Student: The target is a bacterial DNA repair protein, or perhaps one domain of it: MINTMNIDGHQAVTVFDSELDLFRGEFIGLNGGADFYAGDVKGLRHEGAISLQVFLKTCAAKGIEPRKNFSGKTP

The starting binder is a nanobody, numbered sequentially along its chain: QVQLQESGGGLVQAGGSLRLSCAASGNTIGIVLMGWYRQAPGKERELVASIDFYGSTNYADSVKGRFTISRDNAKNTVYLQMNSLKPEDTAVYYCAASSRIFSDPLFYGELGGAYWGQGTQVTVSS

Predicted structure:
Amino acid sequence: MINTMNIDGHQAVTVFDSELDLFRGEFIGLNGGADFYAGDVKGLRHEGAISLQVFLKTCAAKGIEPRKNFSGKTP
Amino acid sequence: QVQLQESGGGLVQAGGSLRLSCAASGNTIGIVLMGWYRQAPGKERELVASIDFYGSTNYADSVKGRFTISRDNAKNTVYLQMNSLKPEDTAVYYCAASSRIFSDPLFYGELGGAYWGQGTQVTVSS
């Protein structure tokens, strides 16, 4: 089971969601939730890249800082 | 590939009801969010209602209390029950499906990279 992924310089925690019977990815350190889902690891990486692009694009359009911390880590 | 087929649109008098259906087919694994958007002439497409695979729903303020979204996971189908229809509800209604959930309210209705249906016309006459 993959516990983390790096997608375009952003780390995501990955888990298998037994309620949905799907893999789920959740980005670390983003100023909002951009969760992504797939039935396999290849699909999960693909969906994560799209989710990140959409999140960053939306933040830029709305003037929102996309990272909760500049370093991307919690103190 | 996911295909979405809407049905149930039509012409109805103000105060009436319609029920929209959207059936998903193809590779539906990973679809965790489905919803309805609408676009009236000269206006931007707006979220009407969404429901995720956990059963959580979201509604536009303009339809709360009048519209109800539901799903049938066995049929990969989402429904929109539209009651107390008003002329301002007149629009093309689009079904959308996504493998992404954006939880922050500022991203409300965001479906970048989503699959879309062809749309079904709803016309509410006074």
């Amino acid at each position: 089971m993959i516990n983390t992924m790096n997608i375009d310089g952003h780390q995501a925690v990955t888990v298998f969601d037994s309620e949905l019977d799907l893999f789920r990815g959740e980005f670390i350190g983003l100023n909002g939730g951009a969760d992504f889902y797939a039935g396999d690891v290849k699909g999960l990486r693909h969906e994560g890249a799209i989710s990140l692009q959409v999140f960053l694009k939306t933040c830029a359009a709305k003037g929102i800082e996309p990272r909760k911390n500049f370093s991307g880590k919690t103190p | 590939q996911v295909q979405l087929q809407e049905s149930g649109g039509g012409l109805v008098q103000a105060g009436g009801s319609l029920r929209l259906s959207c059936a998903a087919s193809g590779n539906t694994i990973g679809i965790v969010l489905m919803g309805w958007y609408r676009q009236a002439p000269g206006k931007e497409r707006e979220l009407v209602a969404s429901i995720d695979f956990y059963g959580s729903t979201n509604y536009a303020d303009s339809v709360k209390g009048r519209f109800t979204i539901s799903r049938d996971n066995a049929k990969n189908t989402v429904y929109l029950q539209m009651n107390s229809l008003k002329p301002e509800d007149t629009a093309v209604y689009y079904c959308a499906a996504s493998s992404r959930i954006f939880s922050d309210p500022l991203f409300y209705g965001e479906l970048g990279g989503a699959y879309w249906g062809q749309g079904t016309q709803v016309t509410v006459s006074s």

How does it sit?

Tutor: Mostly through CDR3. Binder S99, I101 and S103 form backbone hydrogen bonds with target Y37, D35 and G33, along a strand and its adjoining loop. Binder R100, F102 and F107 lie against a target helix, while CDR1 and CDR2 touch target Y37 and L20, respectively. Structures and outcomes here are all computed, with each effect judged by comparing predicted interfaces rather than by measurement.

Student: What is the net effect of I to A at position 101 and D to H at 104? Binder I101 rests on target Y37, and D104 grazes target G32.

Tutor: A large predicted loss, with no reliable pose. Alanine may offer too little surface against the tyrosine ring, though either replacement could be responsible.

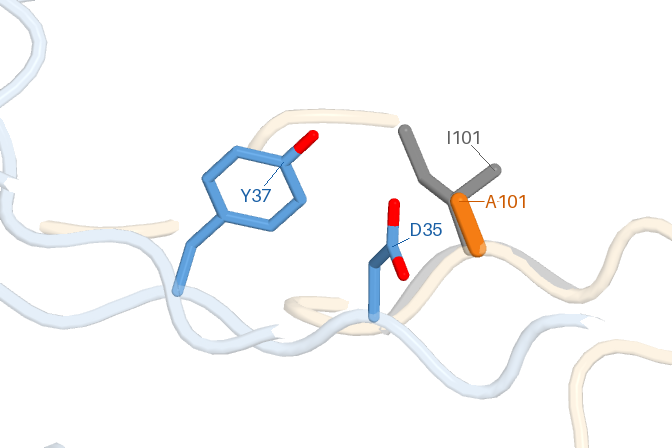
I to A at 101 near target D35 and Y37, with old side chain gray, new orange and target residues blue. These views use one predicted model apiece and draw its polar contacts as dashes; a bond that most other predictions lack is treated as absent in the text.

Student: Would I to L at 101 and F to L at 102 hurt? Besides I101's strand contact, F102 nestles against target A34, V54 and F55.

Tutor: Yes, they're predicted to hurt badly, and the pose becomes uncertain. Both positions stay hydrophobic, so shape probably matters too.

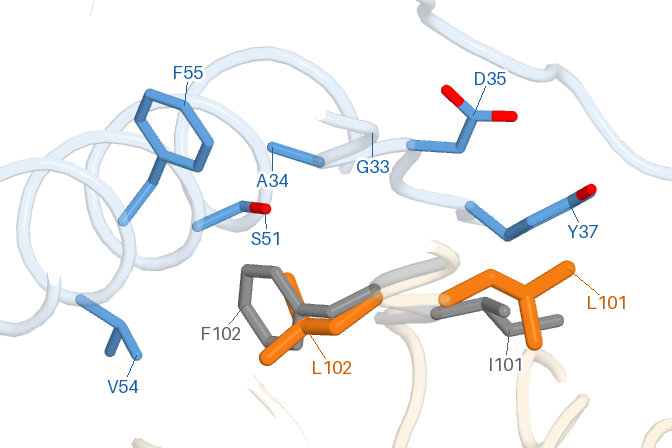
Leucine replacements at 101 and 102 near target D35, Y37, V54 and F55.

Student: What do I to M at 29, S to R at 99, I to V at 101 and F to W at 102 do to affinity? I29 skims target L22 and G39; the others line the strand, with S99 also touching target E47.

Tutor: They reduce predicted affinity. Without a dependable pose, I can't separate their effects.

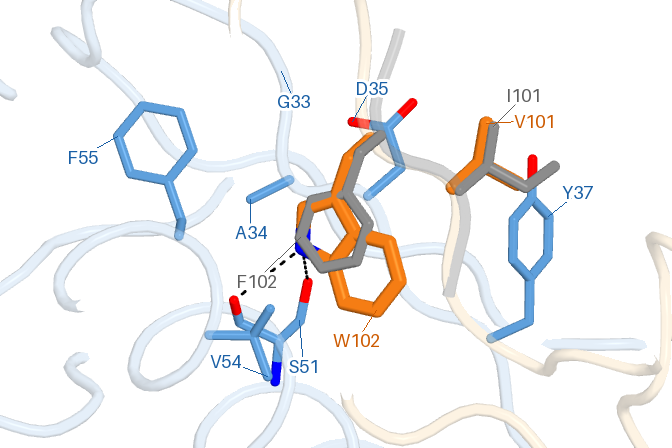
I to V at 101 and F to W at 102 near target Y37, V54 and F55.

Student: Any benefit from Y to D at 54 and F to T at 102? Binder Y54 hydrogen-bonds to target D17 and touches E19 and L20; F102 lies between strand and helix.

Tutor: None. They're a large predicted liability, and the binder finds no convincing placement. Aspartate might repel the acidic neighbors, and threonine covers less hydrophobic surface.

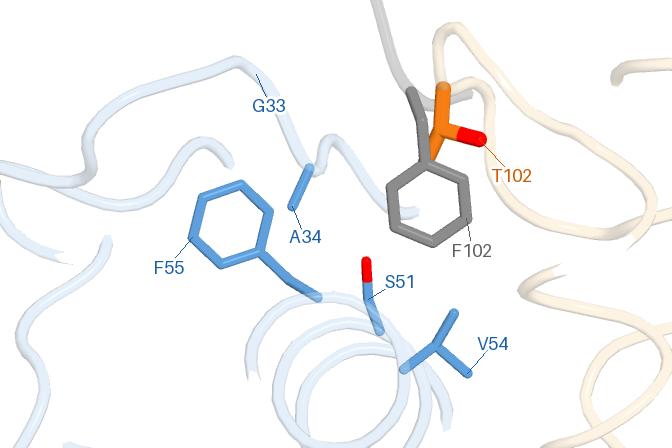
F to T at 102, laid onto the earlier pose, near target A34, V54 and F55.

Student: Choose a label for G to D at 30 and V to W at 32: beneficial, detrimental or neutral. These CDR1 residues both meet target Y37, G30 only lightly.

Tutor: Strongly detrimental in the prediction, with no settled pose. Both add bulk, which may crowd Y37.

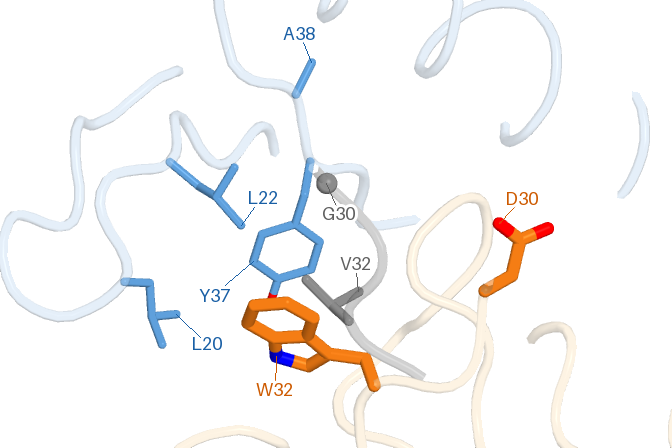
G to D at 30 and V to W at 32 near target L22 and Y37.

Student: What is the net effect of G to Y at 30 and S to A at 99? G30 brushes target L22, Y37 and A38; S99 meets target Y37 and E47.

Tutor: A predicted net loss, and no trustworthy pose. Alanine can still make a backbone hydrogen bond, so the missing hydroxyl or the added ring are likelier suspects.

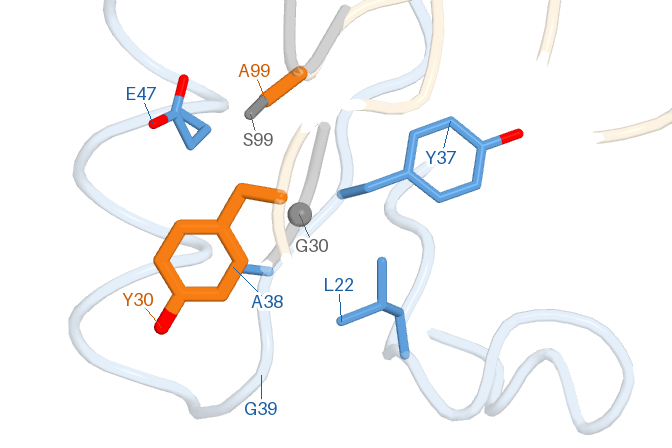
G to Y at 30 and S to A at 99 near target L22, Y37 and E47.

Student: Would G to Y at 30 hurt alongside S to N at 99, starting from those same contacts?

Tutor: Yes, it's expected to, again without a clear pose. Keeping 99 polar brings no rescue, which casts suspicion on the shared tyrosine without isolating it.

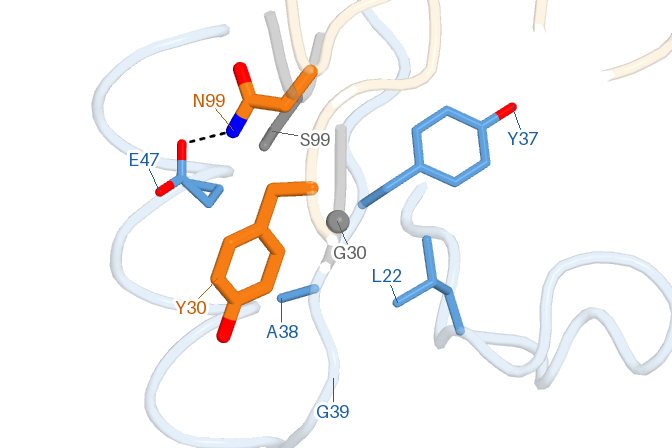
G to Y at 30 and S to N at 99 near target Y37 and E47.

Student: How does affinity respond to F to I at 53, R to I at 100, S to K at 103 and L to I at 106? In order, the old residues touch target L20; F36, I50 and S51, with a salt bridge to E47; the G33 backbone; and I64.

Tutor: Predicted affinity rises, making this the incumbent. I53 keeps target L20, I100 keeps I50 and S51, and I106 moves to K62. K103 retains the backbone bond and adds a salt bridge to target E26. That pairing and a hydrophobic residue against the helix may outweigh losing the E47 bridge and binder Y54's bond to D17.

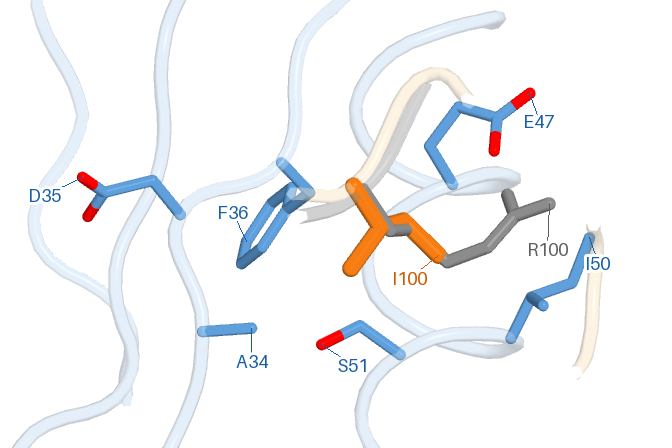
R to I at 100 near target F36, E47, I50 and S51.

Student: Any benefit from V to T at 32, S to Y at 99, K to H at 103 and F to W at 107? V32 and S99 meet target Y37, K103 pairs with E26, and F107 covers F55, T58 and C59.

Tutor: No, a large predicted penalty, with the pose unresolved. Histidine is shorter and mostly uncharged, so it could forfeit the salt bridge, but other contacts change too.

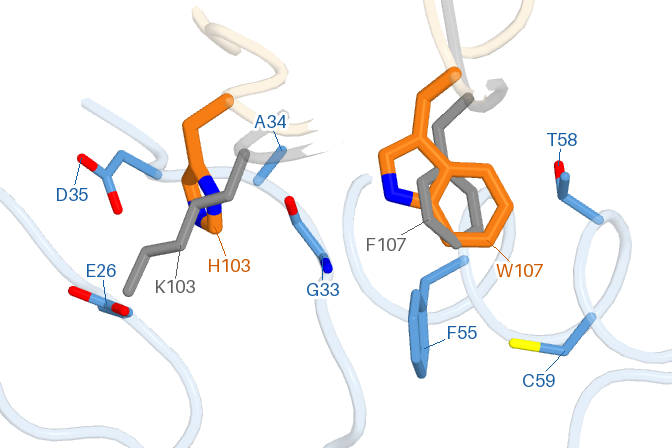
K to H at 103 and F to W at 107 near target E26, F55 and T58.

Student: Which label fits D to S at 104 and G to A at 112? D104 has no stable contact, and G112 just reaches target I50 and V54.

Tutor: Beneficial, as modelled, and both are carried forward. S104 touches target G32, and A112 packs against V54. Binder I100 and F102 regain target F36 and F55, while K103 trades its E26 bridge for D35. The added methyl may fill a gap, and removing a negative charge may suit the acidic strands.

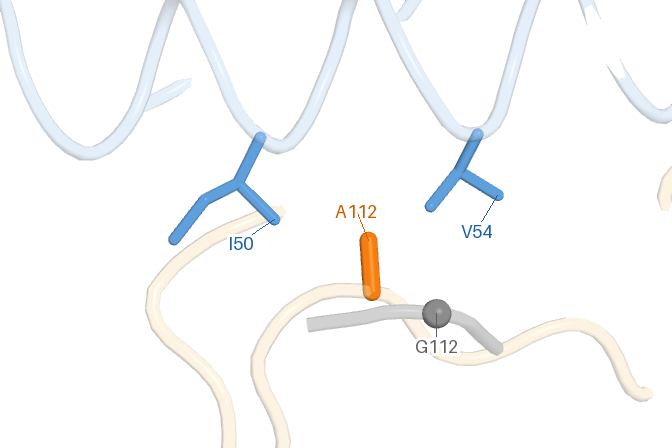
G to A at 112 near target I50 and V54.

Student: What is the net effect of S to K at 99, F to Y at 102, K to S at 103 and A to G at 112? The old residues meet, in order, target Y37 and E47; A34, V54 and F55; D35; and V54.

Tutor: A net loss in predicted binding. K99 preserves serine's contacts, but Y102 loses F55, S103 has no lasting contact, and G112 hardly reaches V54. Giving up both a salt bridge and packing plausibly explains it.

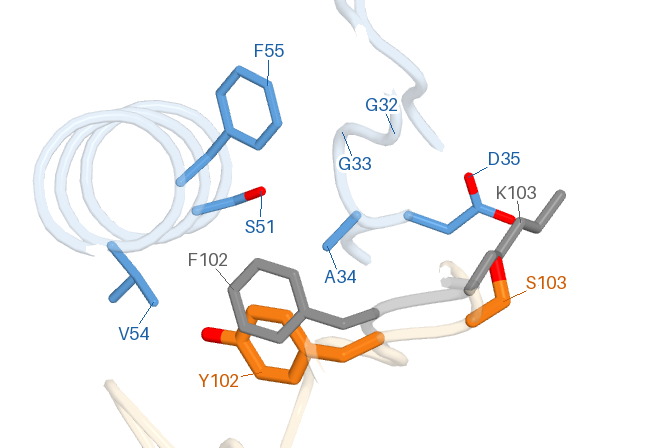
F to Y at 102 and K to S at 103 near target D35, V54 and F55.

Student: Would F to E at 107 and G to M at 113 hurt? F107 now lies against target G32, F55 and T58; G113 grazes target I50.

Tutor: No, they should help, actually, and this becomes the incumbent. E107 only brushes target T58 and K62, and M113 makes no consistent contact, so their own contacts don't explain the gain. Binder K103 recovers its E26 bridge and G33 backbone bond, suggesting a loop adjustment, although F102 loses target F55.

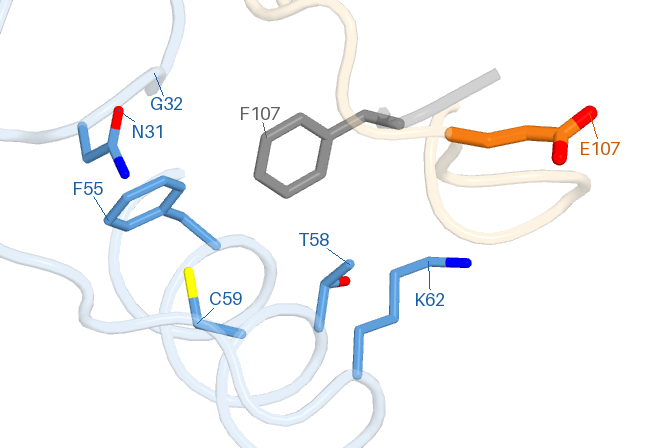
F to E at 107 near target F55, T58 and K62.

Student: What happens to affinity with I to F at 53, S to V at 99, I to Y at 100 and F to Y at 102? I53 touches target L20, S99 bonds to Y37, and I100 and F102 wedge between strand and helix.

Tutor: Predicted affinity falls sharply, and no credible pose emerges. Two tyrosines may overfill that space, though the other replacements could contribute.

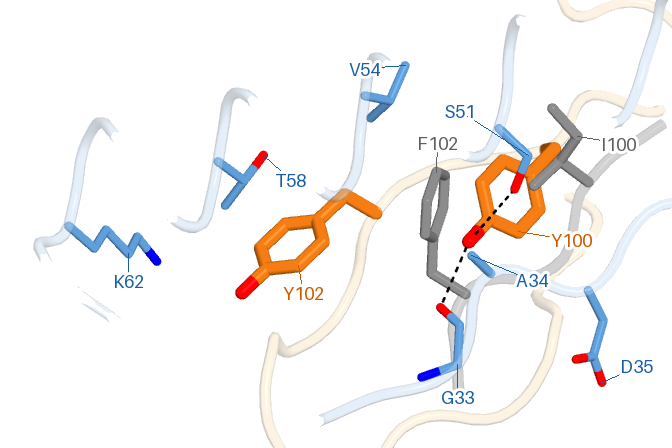
I to Y at 100 and F to Y at 102 near target A34, S51 and V54.

Student: Any benefit from F to Y at 102 with E to Y at 107? F102 contacts target A34, S51 and V54; E107 skims T58 and K62.

Tutor: None; they're a predicted liability. Y107 gains target F55 and T58, but Y102 loses S51, binder Y108 loses V54 and F55, and I106 loses I64. The new ring may displace a useful neighbor, or the hydroxyl at 102 may fit poorly.

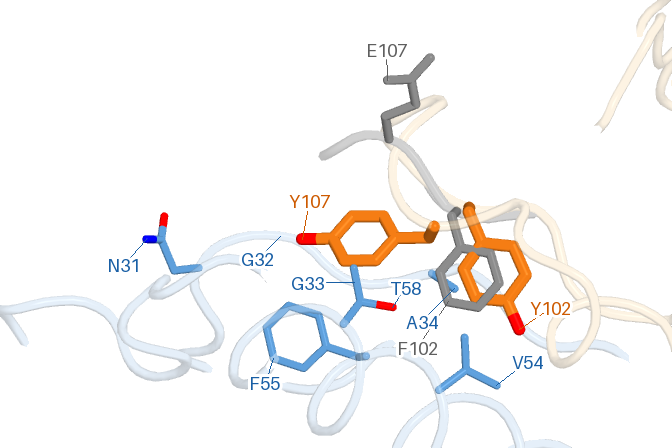
F to Y at 102 and E to Y at 107 near target V54, F55 and T58.

Student: How would you label G to A at 30, V to D at 32, S to N at 104 and Y to N at 115? V32 presses on target Y37; the others lightly touch target L22 and Y37, G32, and E47, respectively.

Tutor: Highly detrimental by prediction, with no firm pose. A charge replacing hydrophobic contact with Y37 is one plausible cause.

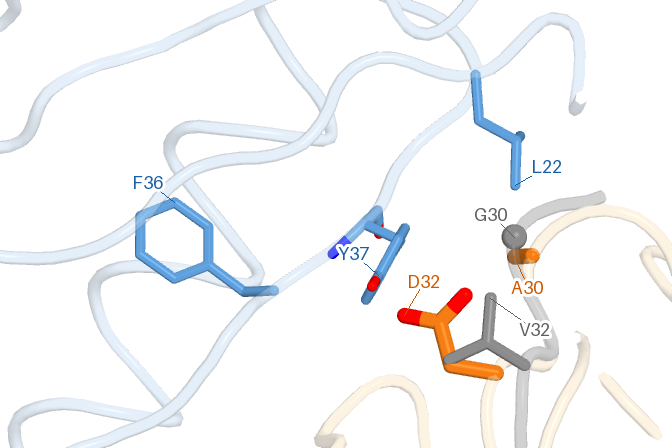
G to A at 30 and V to D at 32, laid onto the earlier pose, near target L22 and Y37.

Student: What is the net effect of I to A at 29 and Y to D at 108? I29 grazes target L22 and G39, while Y108 covers target V54, F55 and T58.

Tutor: A large computed loss, despite a new hydrogen bond from binder S99 to target E47. A29 grazes the same residues, but D108 makes no stable contact. Uncovering the hydrophobic helix face is the likelier cost.

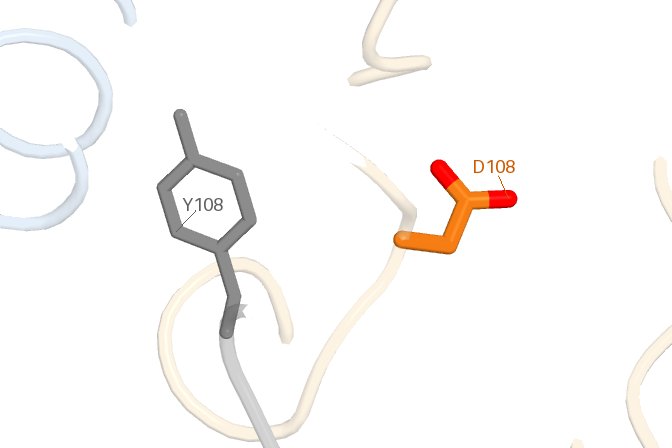
Y to D at 108, with the old binder laid onto the new pose and no target residue close enough to draw.

Student: Would G to W at 30 and Y to F at 108 hurt? G30 brushes target L22 and Y37, and Y108 has those same helix contacts.

Tutor: Yes, considerably, according to the prediction. W30 packs against target L22, A38, G39 and G43, while F108 keeps F55 and T58 but loses V54. The added contacts don't explain the drop; tryptophan might shift the binder, or the tyrosine hydroxyl might matter.

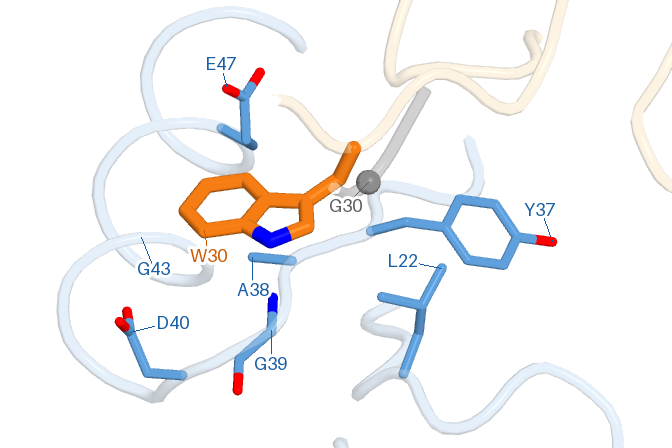
G to W at 30 near target L22, A38, G39 and G43.

Student: Which design is best overall?

Tutor: The incumbent carrying I53, I100, K103, S104, I106, E107, A112 and M113. Its modelled interface is confident, and its predicted binding is far better than the start's. Its sequence is: QVQLQESGGGLVQAGGSLRLSCAASGNTIGIVLMGWYRQAPGKERELVASIDIYGSTNYADSVKGRFTISRDNAKNTVYLQMNSLKPEDTAVYYCAASSIIFKSPIEYGELAMAYWGQGTQVTVSS

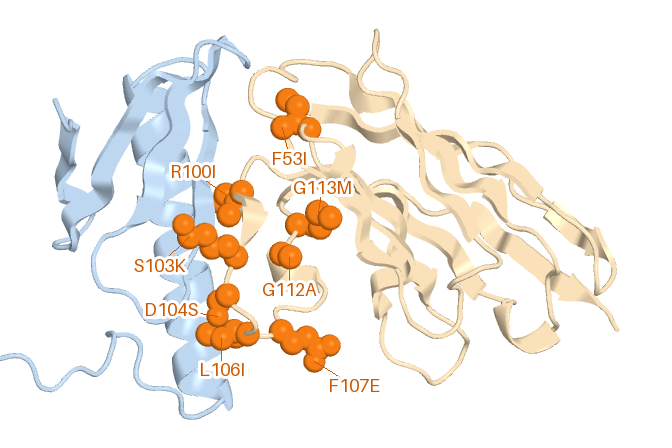
The whole final complex, with target pale blue, binder pale orange and side chains that differ from the start as orange spheres.

Student: So what does this target want?

Tutor: The predictions favor a CDR3 whose positions 99, 101 and 103 bond to the backbone of target Y37, D35 and G33. They favor small S99, isoleucine at 100 against target F36 and I50, and I101 and V32 against Y37. Hydrophobic F102 and I106, with aromatic Y108, cover the helix around target V54 and F55. Positively charged K103 pairs with target E26 and D35, while binder I53 and Y54 cover L20, with Y54 also hydrogen-bonding to Y37.

They disfavor enlarging G30, replacing V32, S99, I101 or F102, and putting aspartate at 108. An aromatic at 107 appears dispensable. Since every variant combines replacements, these preferences for individual positions remain inferences.